User: The target is a bacterial sulfurtransferase of the TusA family: MQIDVRGEMCPYPAMKAKEALKKLSAGDRLELITDHAPALSTVPWEGAKLGFLSEIAGKAPGEWVITLEKANAPIDQKQILTAIAARAAELAPDEA
The starting nanobody, numbered sequentially, is: QVQLVESGGGLVQAGGSLTLSCVASGRTASLKNMGWFRQAPGKEREFVAAIASGISYTNYADSVKGRFTISRDDAKNTVYLQMNSLKPEETAVYYCAASSGILSLIRGRSPNYWGQGTQVTVSS

Backbone model:
């Protein structure tokens, strides 16, 4: 499943990710395309609350693809929150 | 630039145990995820285990669950694979892999880096 939320700002990328993840079939993944730097934190966090791992790749300058897949083992939400914030800062260091 | 060096491979009897090590060197700060793959002769490379640094997450192929344990020493940039109750069909070259993404690592299509491999031979 792929959804394109470029041009959308908080809270819509995270809301759309959350709704899409609830509809995913077992074994499927979500790919979300965003140009909104705060979504690099909010979308992975919504995924983590639902037991999803995430990975972010650059698509173009100022555009990213966030991939989410269900974890097959429990995840530590405190640790994953720290990792999400660090990754977002790496990818969008000029967001102030 | 990251270099991965595997060690600990060798010959072991069926039912035996072996520990593999993989040391990462170079610009490793962006590589949070490490794992192991293996390739038997005439077969495709297959996922064995992965560990995501900093989130305490491990993932195993179903065929090795309960017998293999992956662990990591972040201070040494070293990942270990403890292999117990080894079977002859687990004879393969074992490769260390690293990626900035846990999902790309587990899928095995695009890890950022591969090691050279270490041979494990399990005799009956």
């Amino acid at each position: 499943m792929q959804i394109d939320v470029r041009g959308e700002m908080c809270p819509y990328p995270a809301m759309k990710a959350k709704e899409a993840l609830k509809k995913l079939s077992a074994g499927d993944r979500l790919e979300l395309i965003t140009d909104h730097a705060p979504a690099l934190s909010t979308v992975p966090w919504e995924g983590a609350k639902l037991g999803f791992l995430s990975e972010i790749a650059g698509k173009a300058p100022g555009e990213w693809v966030i991939t989410l897949e269900k974890a097959n083992a429990p995840i530590d939400q405190k640790q994953i929150l720290t990792a999400i914030a660090a990754r977002a800062a790496e990818l969008a260091p000029d967001e102030a | 630039q990251v270099q991965l060096v595997e060690s600990g491979g060798g010959l072991v009897q069926a039912g035996g145990s072996l520990t593999l090590s993989c040391v990462a060197s170079g610009r490793t700060a962006s590589l949070k995820n490490m794992g192991w793959f293996r390739q038997a002769p005439g077969k495709e490379r297959e996922f064995v285990a992965a560990i995501a640094s900093g989130i305490s997450y491990t993932n195993y192929a179903d065929s090795v669950k309960g017998r293999f344990t992956i662990s990591r020493d972040d201070a040494k940039n070293t990942v270990y694979l403890q292999m117990n109750s080894l079977k002859p069909e687990e004879t393969a070259v074992y490769y260390c892999a690293a990626s900035s993404g846990i999902l790309s690592l587990i899928r095995g299509r695009s890890p950022n880096y591969w090691g050279q491999g270490t041979q494990v031979t399990v005799s009956s």

Model: All structures and outcomes here are computed predictions, not measurements.

User: What happens with tyrosine in place of Gly54, a binder CDR2 residue that only grazes the target's Gln79?

Model: It ranks better and becomes the working design. Tyr54 rests against Ala83 on a target helix, probably covering surface that glycine cannot reach.

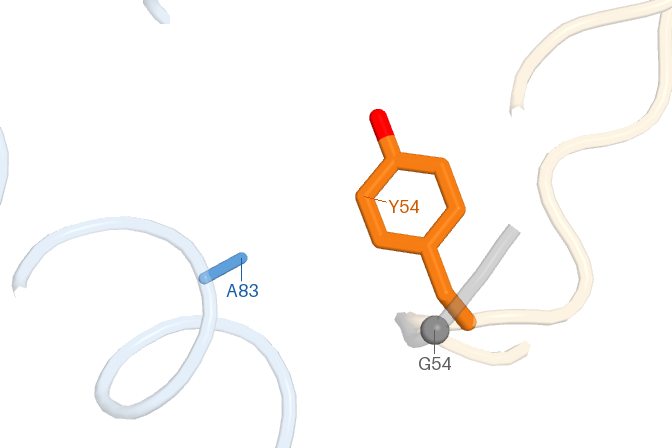
Tyrosine in place of Gly54 near the target's Ala83, with old side chains gray, new ones orange and target residues blue. In every panel, a dashed line is a polar contact in that particular model; a bond that most other predictions lack is treated as absent in the text.

User: Next come glutamine in place of Lys32 in CDR1, arginine in place of Ser100 and aspartate in place of Asn112, both in CDR3. None of the originals holds a steady target contact.

Model: This is a far poorer predicted binder, with no reliable placement on the target. The contacts do not explain why.

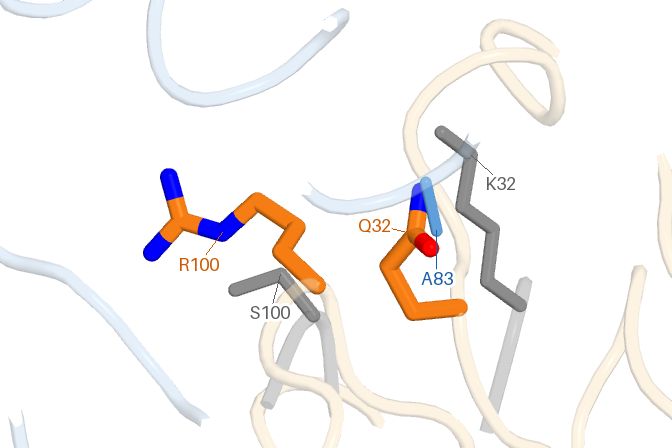
Glutamine in place of Lys32 and arginine in place of Ser100, with the target's Ala83.

User: And glutamine in place of Lys32 with glycine in place of Ser110, another CDR3 residue without steady contact?

Model: The pair ranks far worse and its binding arrangement is uncertain. Neither mutation can be blamed individually.

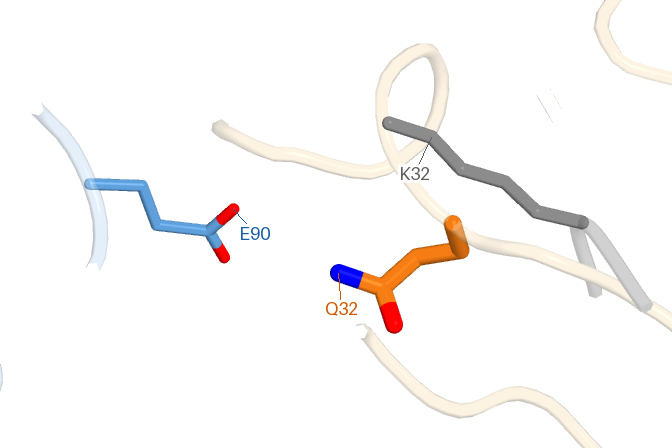
Glutamine in place of Lys32, with the target's Glu90.

User: What about histidine in place of Leu103? This CDR3 leucine lies against the target's strand residues Leu53, Ser54, Glu55, Thr67 and Glu69, and its backbone hydrogen-bonds to Glu55.

Model: That is computed to be strongly unfavorable, leaving no dependable complex. A flat, polar ring probably fits poorly where leucine covers the nonpolar parts of those residues.

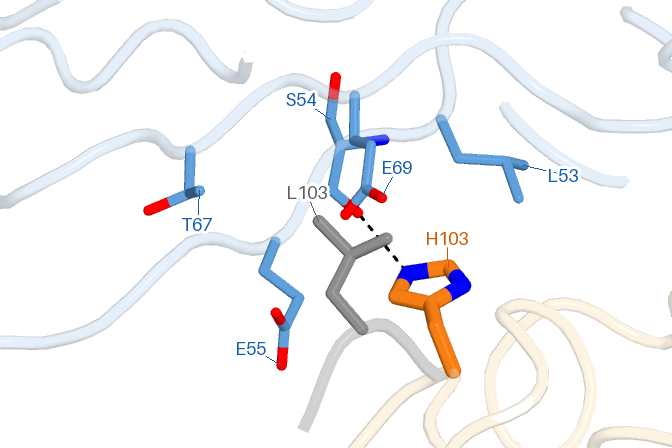
Histidine in place of Leu103, with the target's Leu53, Ser54, Glu55, Thr67 and Glu69.

User: Suppose we use arginine in place of Ser100 and tyrosine in place of Pro111, CDR3 positions lacking steady target contacts.

Model: The variant ranks far worse and cannot be placed with confidence. The larger side chains might disturb the loop, though the contacts give no explanation.

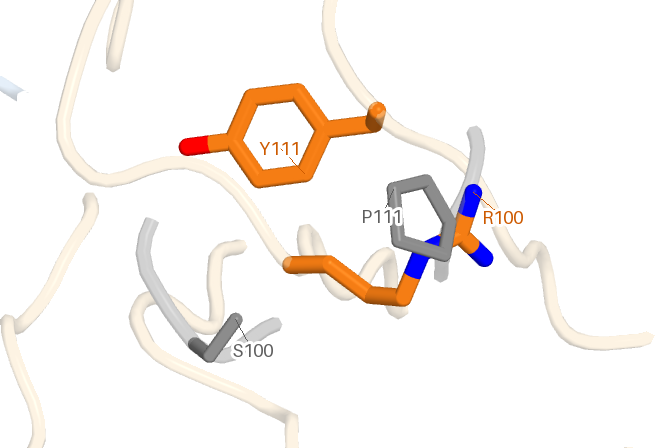
Arginine in place of Ser100 and tyrosine in place of Pro111, with no target residue close enough to draw.

User: How does glutamine in place of Lys32 fare with glycine in place of Ala52, in CDR2? Neither original steadily touches the target.

Model: It is a much poorer predicted binder, without a trustworthy docking position or an evident cause.

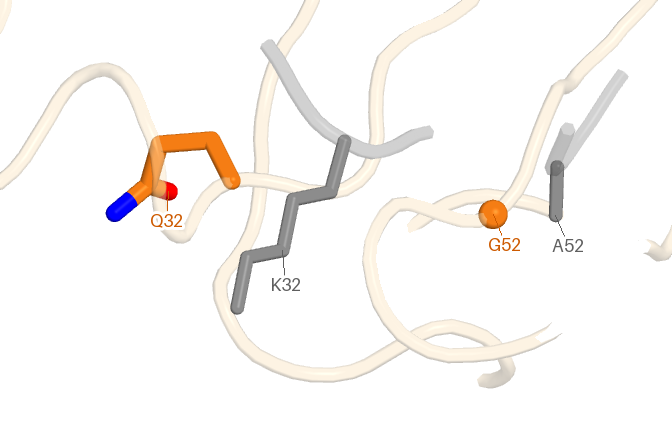
Glutamine in place of Lys32 and glycine in place of Ala52, with no target residue near enough to show.

User: The next step has serine in place of Asn33 in CDR1, asparagine in place of Ser56 in CDR2, and arginine in place of Ser100. Only Ser56 has a steady contact, a hydrogen bond to the target's Gln79.

Model: It ranks far worse, with no settled binding mode. Arg100 recurs in poorly ranked variants, but never alone, so its role is unclear.

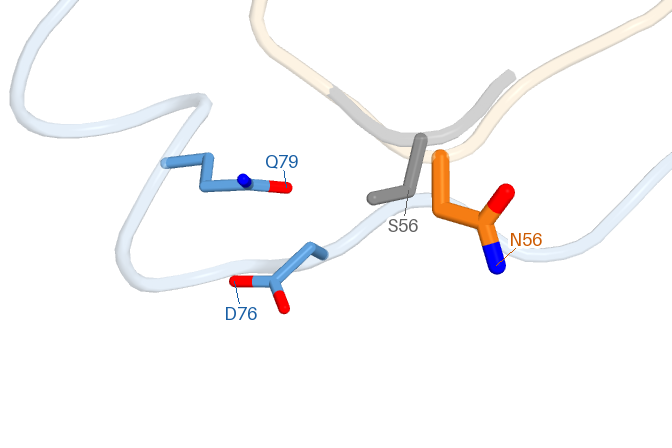
Asparagine in place of Ser56, overlaid on the earlier design's pose, with the target's Asp76 and Gln79.

User: What about threonine in place of Ser53 and tyrosine in place of Leu103? The binder's Ser53, in CDR2, brushes the target's Gln79, while Leu103 sits on the strands.

Model: Together they are computed to be highly unfavorable, and the complex is uncertain. Tyrosine may suit leucine's site no better than histidine, though threonine could contribute.

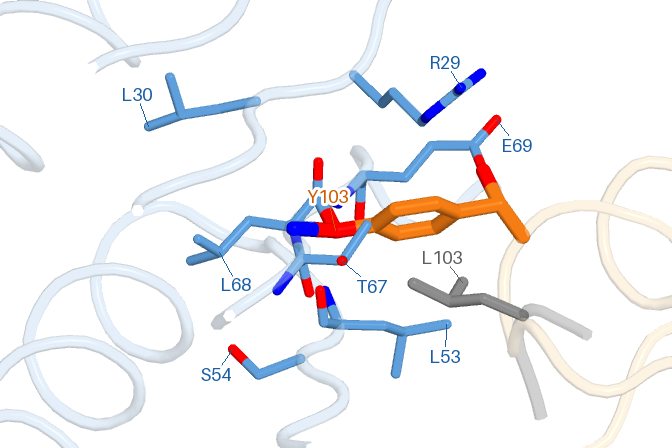
Tyrosine in place of Leu103, with target residues including Leu53, Thr67 and Glu69.

User: And isoleucine in place of Leu103 with threonine in place of neighboring Ser104? Both originals hydrogen-bond to the target's Glu55.

Model: This ranks far worse, with no reliable pose. Both replacements branch next to the backbone, which could crowd the approach to Glu55.

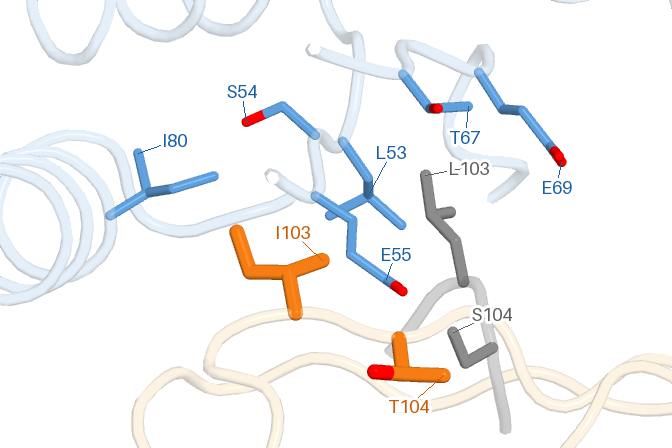
Isoleucine in place of Leu103 and threonine in place of Ser104, overlaid on the earlier pose, with target residues including Leu53 and Glu55.

User: Now take asparagine in place of Ser56, glycine in place of Ser110 and tyrosine in place of Pro111. Of these, only Ser56 steadily contacts the target, at Gln79.

Model: This is a better predicted binder, and all three mutations join the working design. Asn56 hydrogen-bonds to the target's Asp76, while Gly110 and Tyr111 make no steady contact. The binder's Ile106 gains packing against the target's Leu53 and Glu69, and its Tyr57 bonds to the backbone of Ala73. Tyr57 also leaves the target's Ile75, and Ser104 loses its bonds to Glu55. The loops may settle differently, but no single mutation can take the credit.

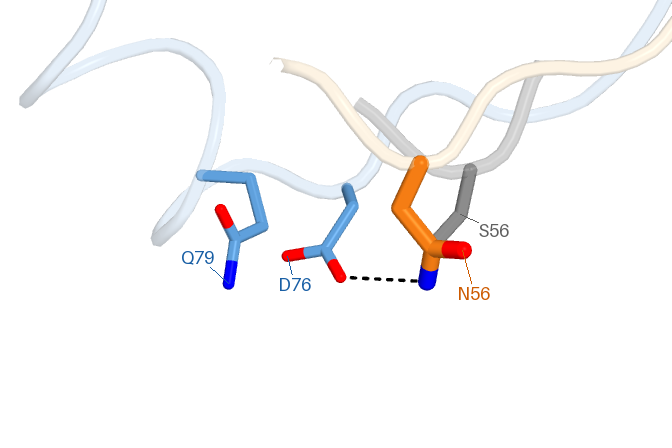
Asparagine in place of Ser56, with the target's Asp76 and Gln79.

User: On this background, what do glutamine in place of Lys32 and glycine in place of Ala52 do? The originals still lack steady contacts.

Model: The pair ranks better and enters the working design. Gln32 lies against the target's Ala83 and hydrogen-bonds to its backbone, while Gly52 has no steady contact. Along that helix, the binder's Arg27 gains a salt bridge to Glu90, Ser30 meets Glu90 too, and Tyr54 reaches Thr82. Meanwhile, the binder's Ile55 leaves Ile80, Asn59 loses its bond to Asn72, and Tyr57 loses its bond to Ala73. This pair ranked far worse earlier, so its benefit apparently depends on the mutations adopted since.

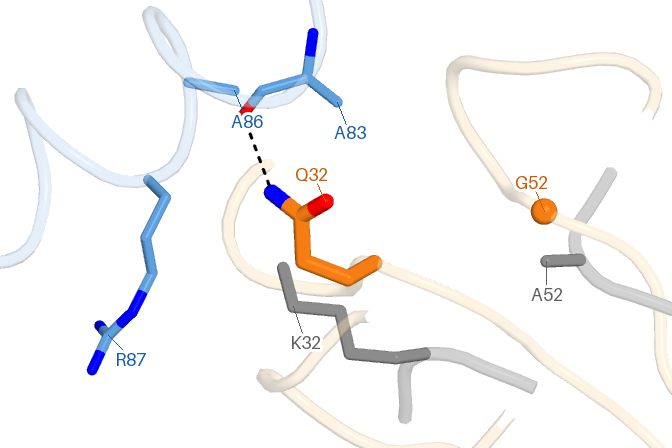
Glutamine in place of Lys32 and glycine in place of Ala52, with the target's Ala83, Ala86 and Arg87.

User: What about valine in place of Leu103, which now touches the target's Leu53, Glu55, Thr67 and Glu69?

Model: Valine is computed to be strongly unfavorable and yields no convincing placement. It is nonpolar but shorter and differently branched, suggesting that leucine's shape matters.

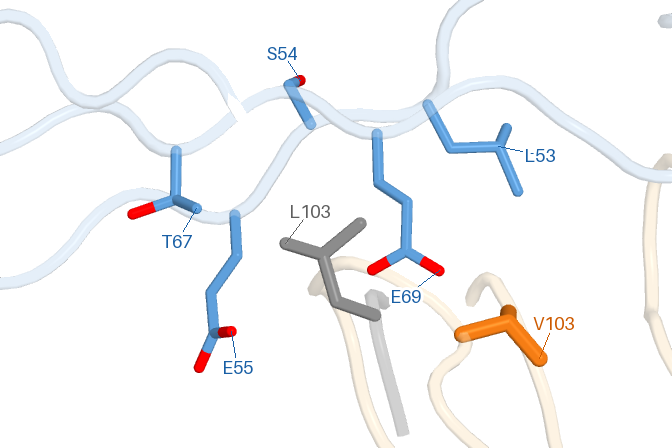
Valine in place of Leu103, with target residues including Leu53, Glu55, Thr67 and Glu69.

User: And serine in place of Tyr57? This CDR2 tyrosine rests on the target's loop residues Ala71 and Ala73 and hydrogen-bonds to the backbone of Asn72.

Model: It ranks far worse, and the pose becomes uncertain. Serine keeps a hydroxyl but probably lacks the reach and broad surface to cover that loop.

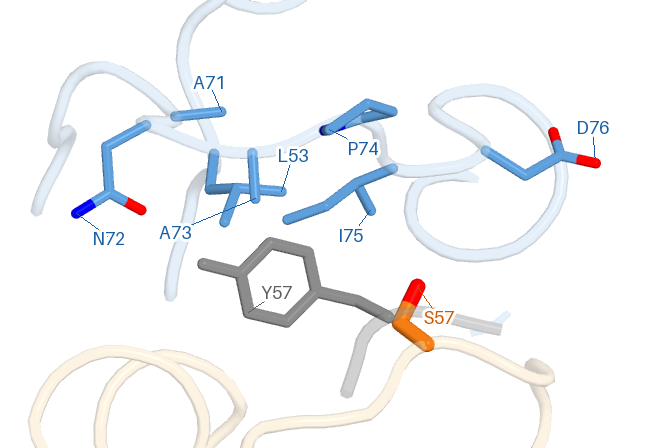
Serine in place of Tyr57, with target residues including Ala71, Asn72 and Ala73.

User: Consider valine in place of Tyr54 and threonine in place of Arg107. Tyr54 covers the target's Thr82, Ala83 and Ala86. Arg107, in CDR3, forms a salt bridge with Glu69 but lies near the target's like-charged Arg29.

Model: The result is a far poorer predicted binder. Val54 only skims Ala83, and Thr107 hardly reaches Arg29 or Glu69. The binder's Arg27 and Ser30 also lose Glu90, and Ile102 shifts its packing from the target's Glu55 to Leu53. Lost helix coverage and salt bridges likely outweigh any relief from repulsion, though the mutations' effects cannot be separated.

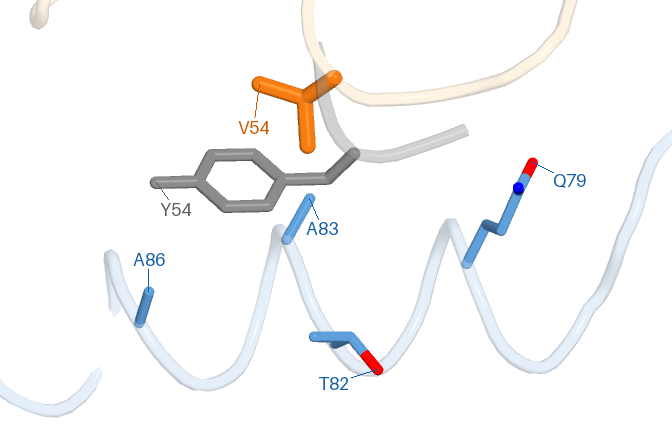
Valine in place of Tyr54, with the target's Gln79, Thr82, Ala83 and Ala86.

User: How about glycine in place of Ser100, lysine in place of Leu103 and valine in place of Ile106? In the working design, Ser100 grazes the target's Arg87, Leu103 sits on the strands, and Ile106 touches Leu53, Glu69 and Ala71.

Model: The combination ranks far worse, with no dependable complex. Losing leucine may suffice, given the other replacements there, but this step does not isolate it.

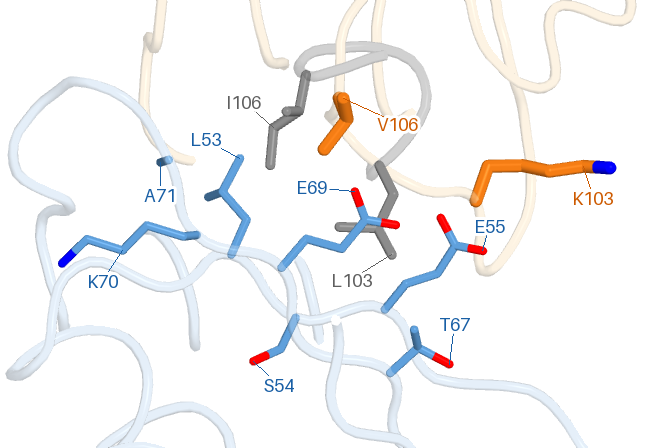
Lysine in place of Leu103 and valine in place of Ile106, overlaid on the earlier pose, with target residues including Leu53, Glu69 and Ala71.

User: What does glutamate in place of Ile106 do, at that CDR3 contact with the target's Leu53, Glu69 and Ala71?

Model: It is computed to be highly unfavorable, and no placement is reliable. Glutamate probably sacrifices nonpolar packing while putting negative charge beside Glu69.

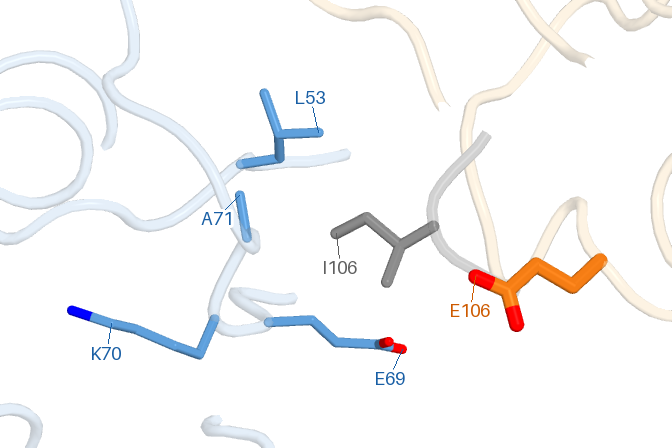
Glutamate in place of Ile106, overlaid on the earlier pose, with the target's Leu53, Glu69, Lys70 and Ala71.

User: Which design ranks best overall, and what does this target want?

Model: The working design with Gln32, Gly52, Tyr54, Asn56, Gly110 and Tyr111 ranks best, far above the start, with a confidently predicted interface.

Its sequence is: QVQLVESGGGLVQAGGSLTLSCVASGRTASLQNMGWFRQAPGKEREFVAAIGSYINYTNYADSVKGRFTISRDDAKNTVYLQMNSLKPEETAVYYCAASSGILSLIRGRGYNYWGQGTQVTVSS

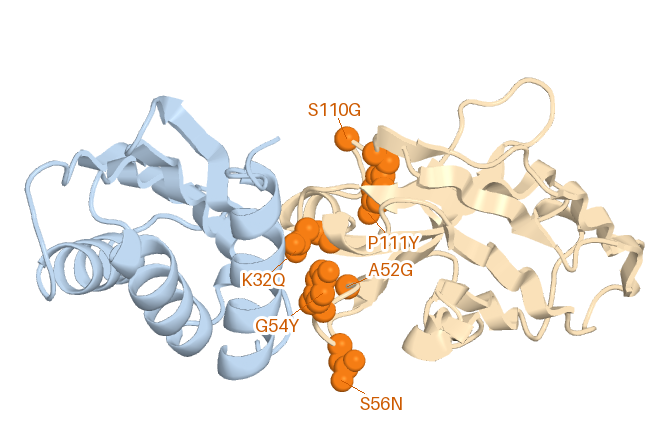
The final complex, with the target pale blue, the binder pale orange and changed side chains as orange spheres.

On the target's strands, the predictions favor leucine at binder position 103, with a backbone bond to Glu55, and nonpolar Ile106 against Leu53. Arg107 supplies a positive partner for Glu69. The target's Ala71 to Ala73 loop favors a large side chain that can also hydrogen-bond, as Tyr57 does.

On the helix, they favor an aromatic ring at binder position 54 over Ala83. The binder's Ile55 and Asn56 meet Gln79, Gln32 bonds to the backbone of Ala83, and Arg27 pairs with Glu90, though these are not tested individually.

The predictions argue against replacing Leu103, shrinking Tyr57, putting negative charge at 106, or trimming Tyr54 and Arg107 together. Mutations at positions without steady contact are best judged in combination, since their outcome can reverse with the background.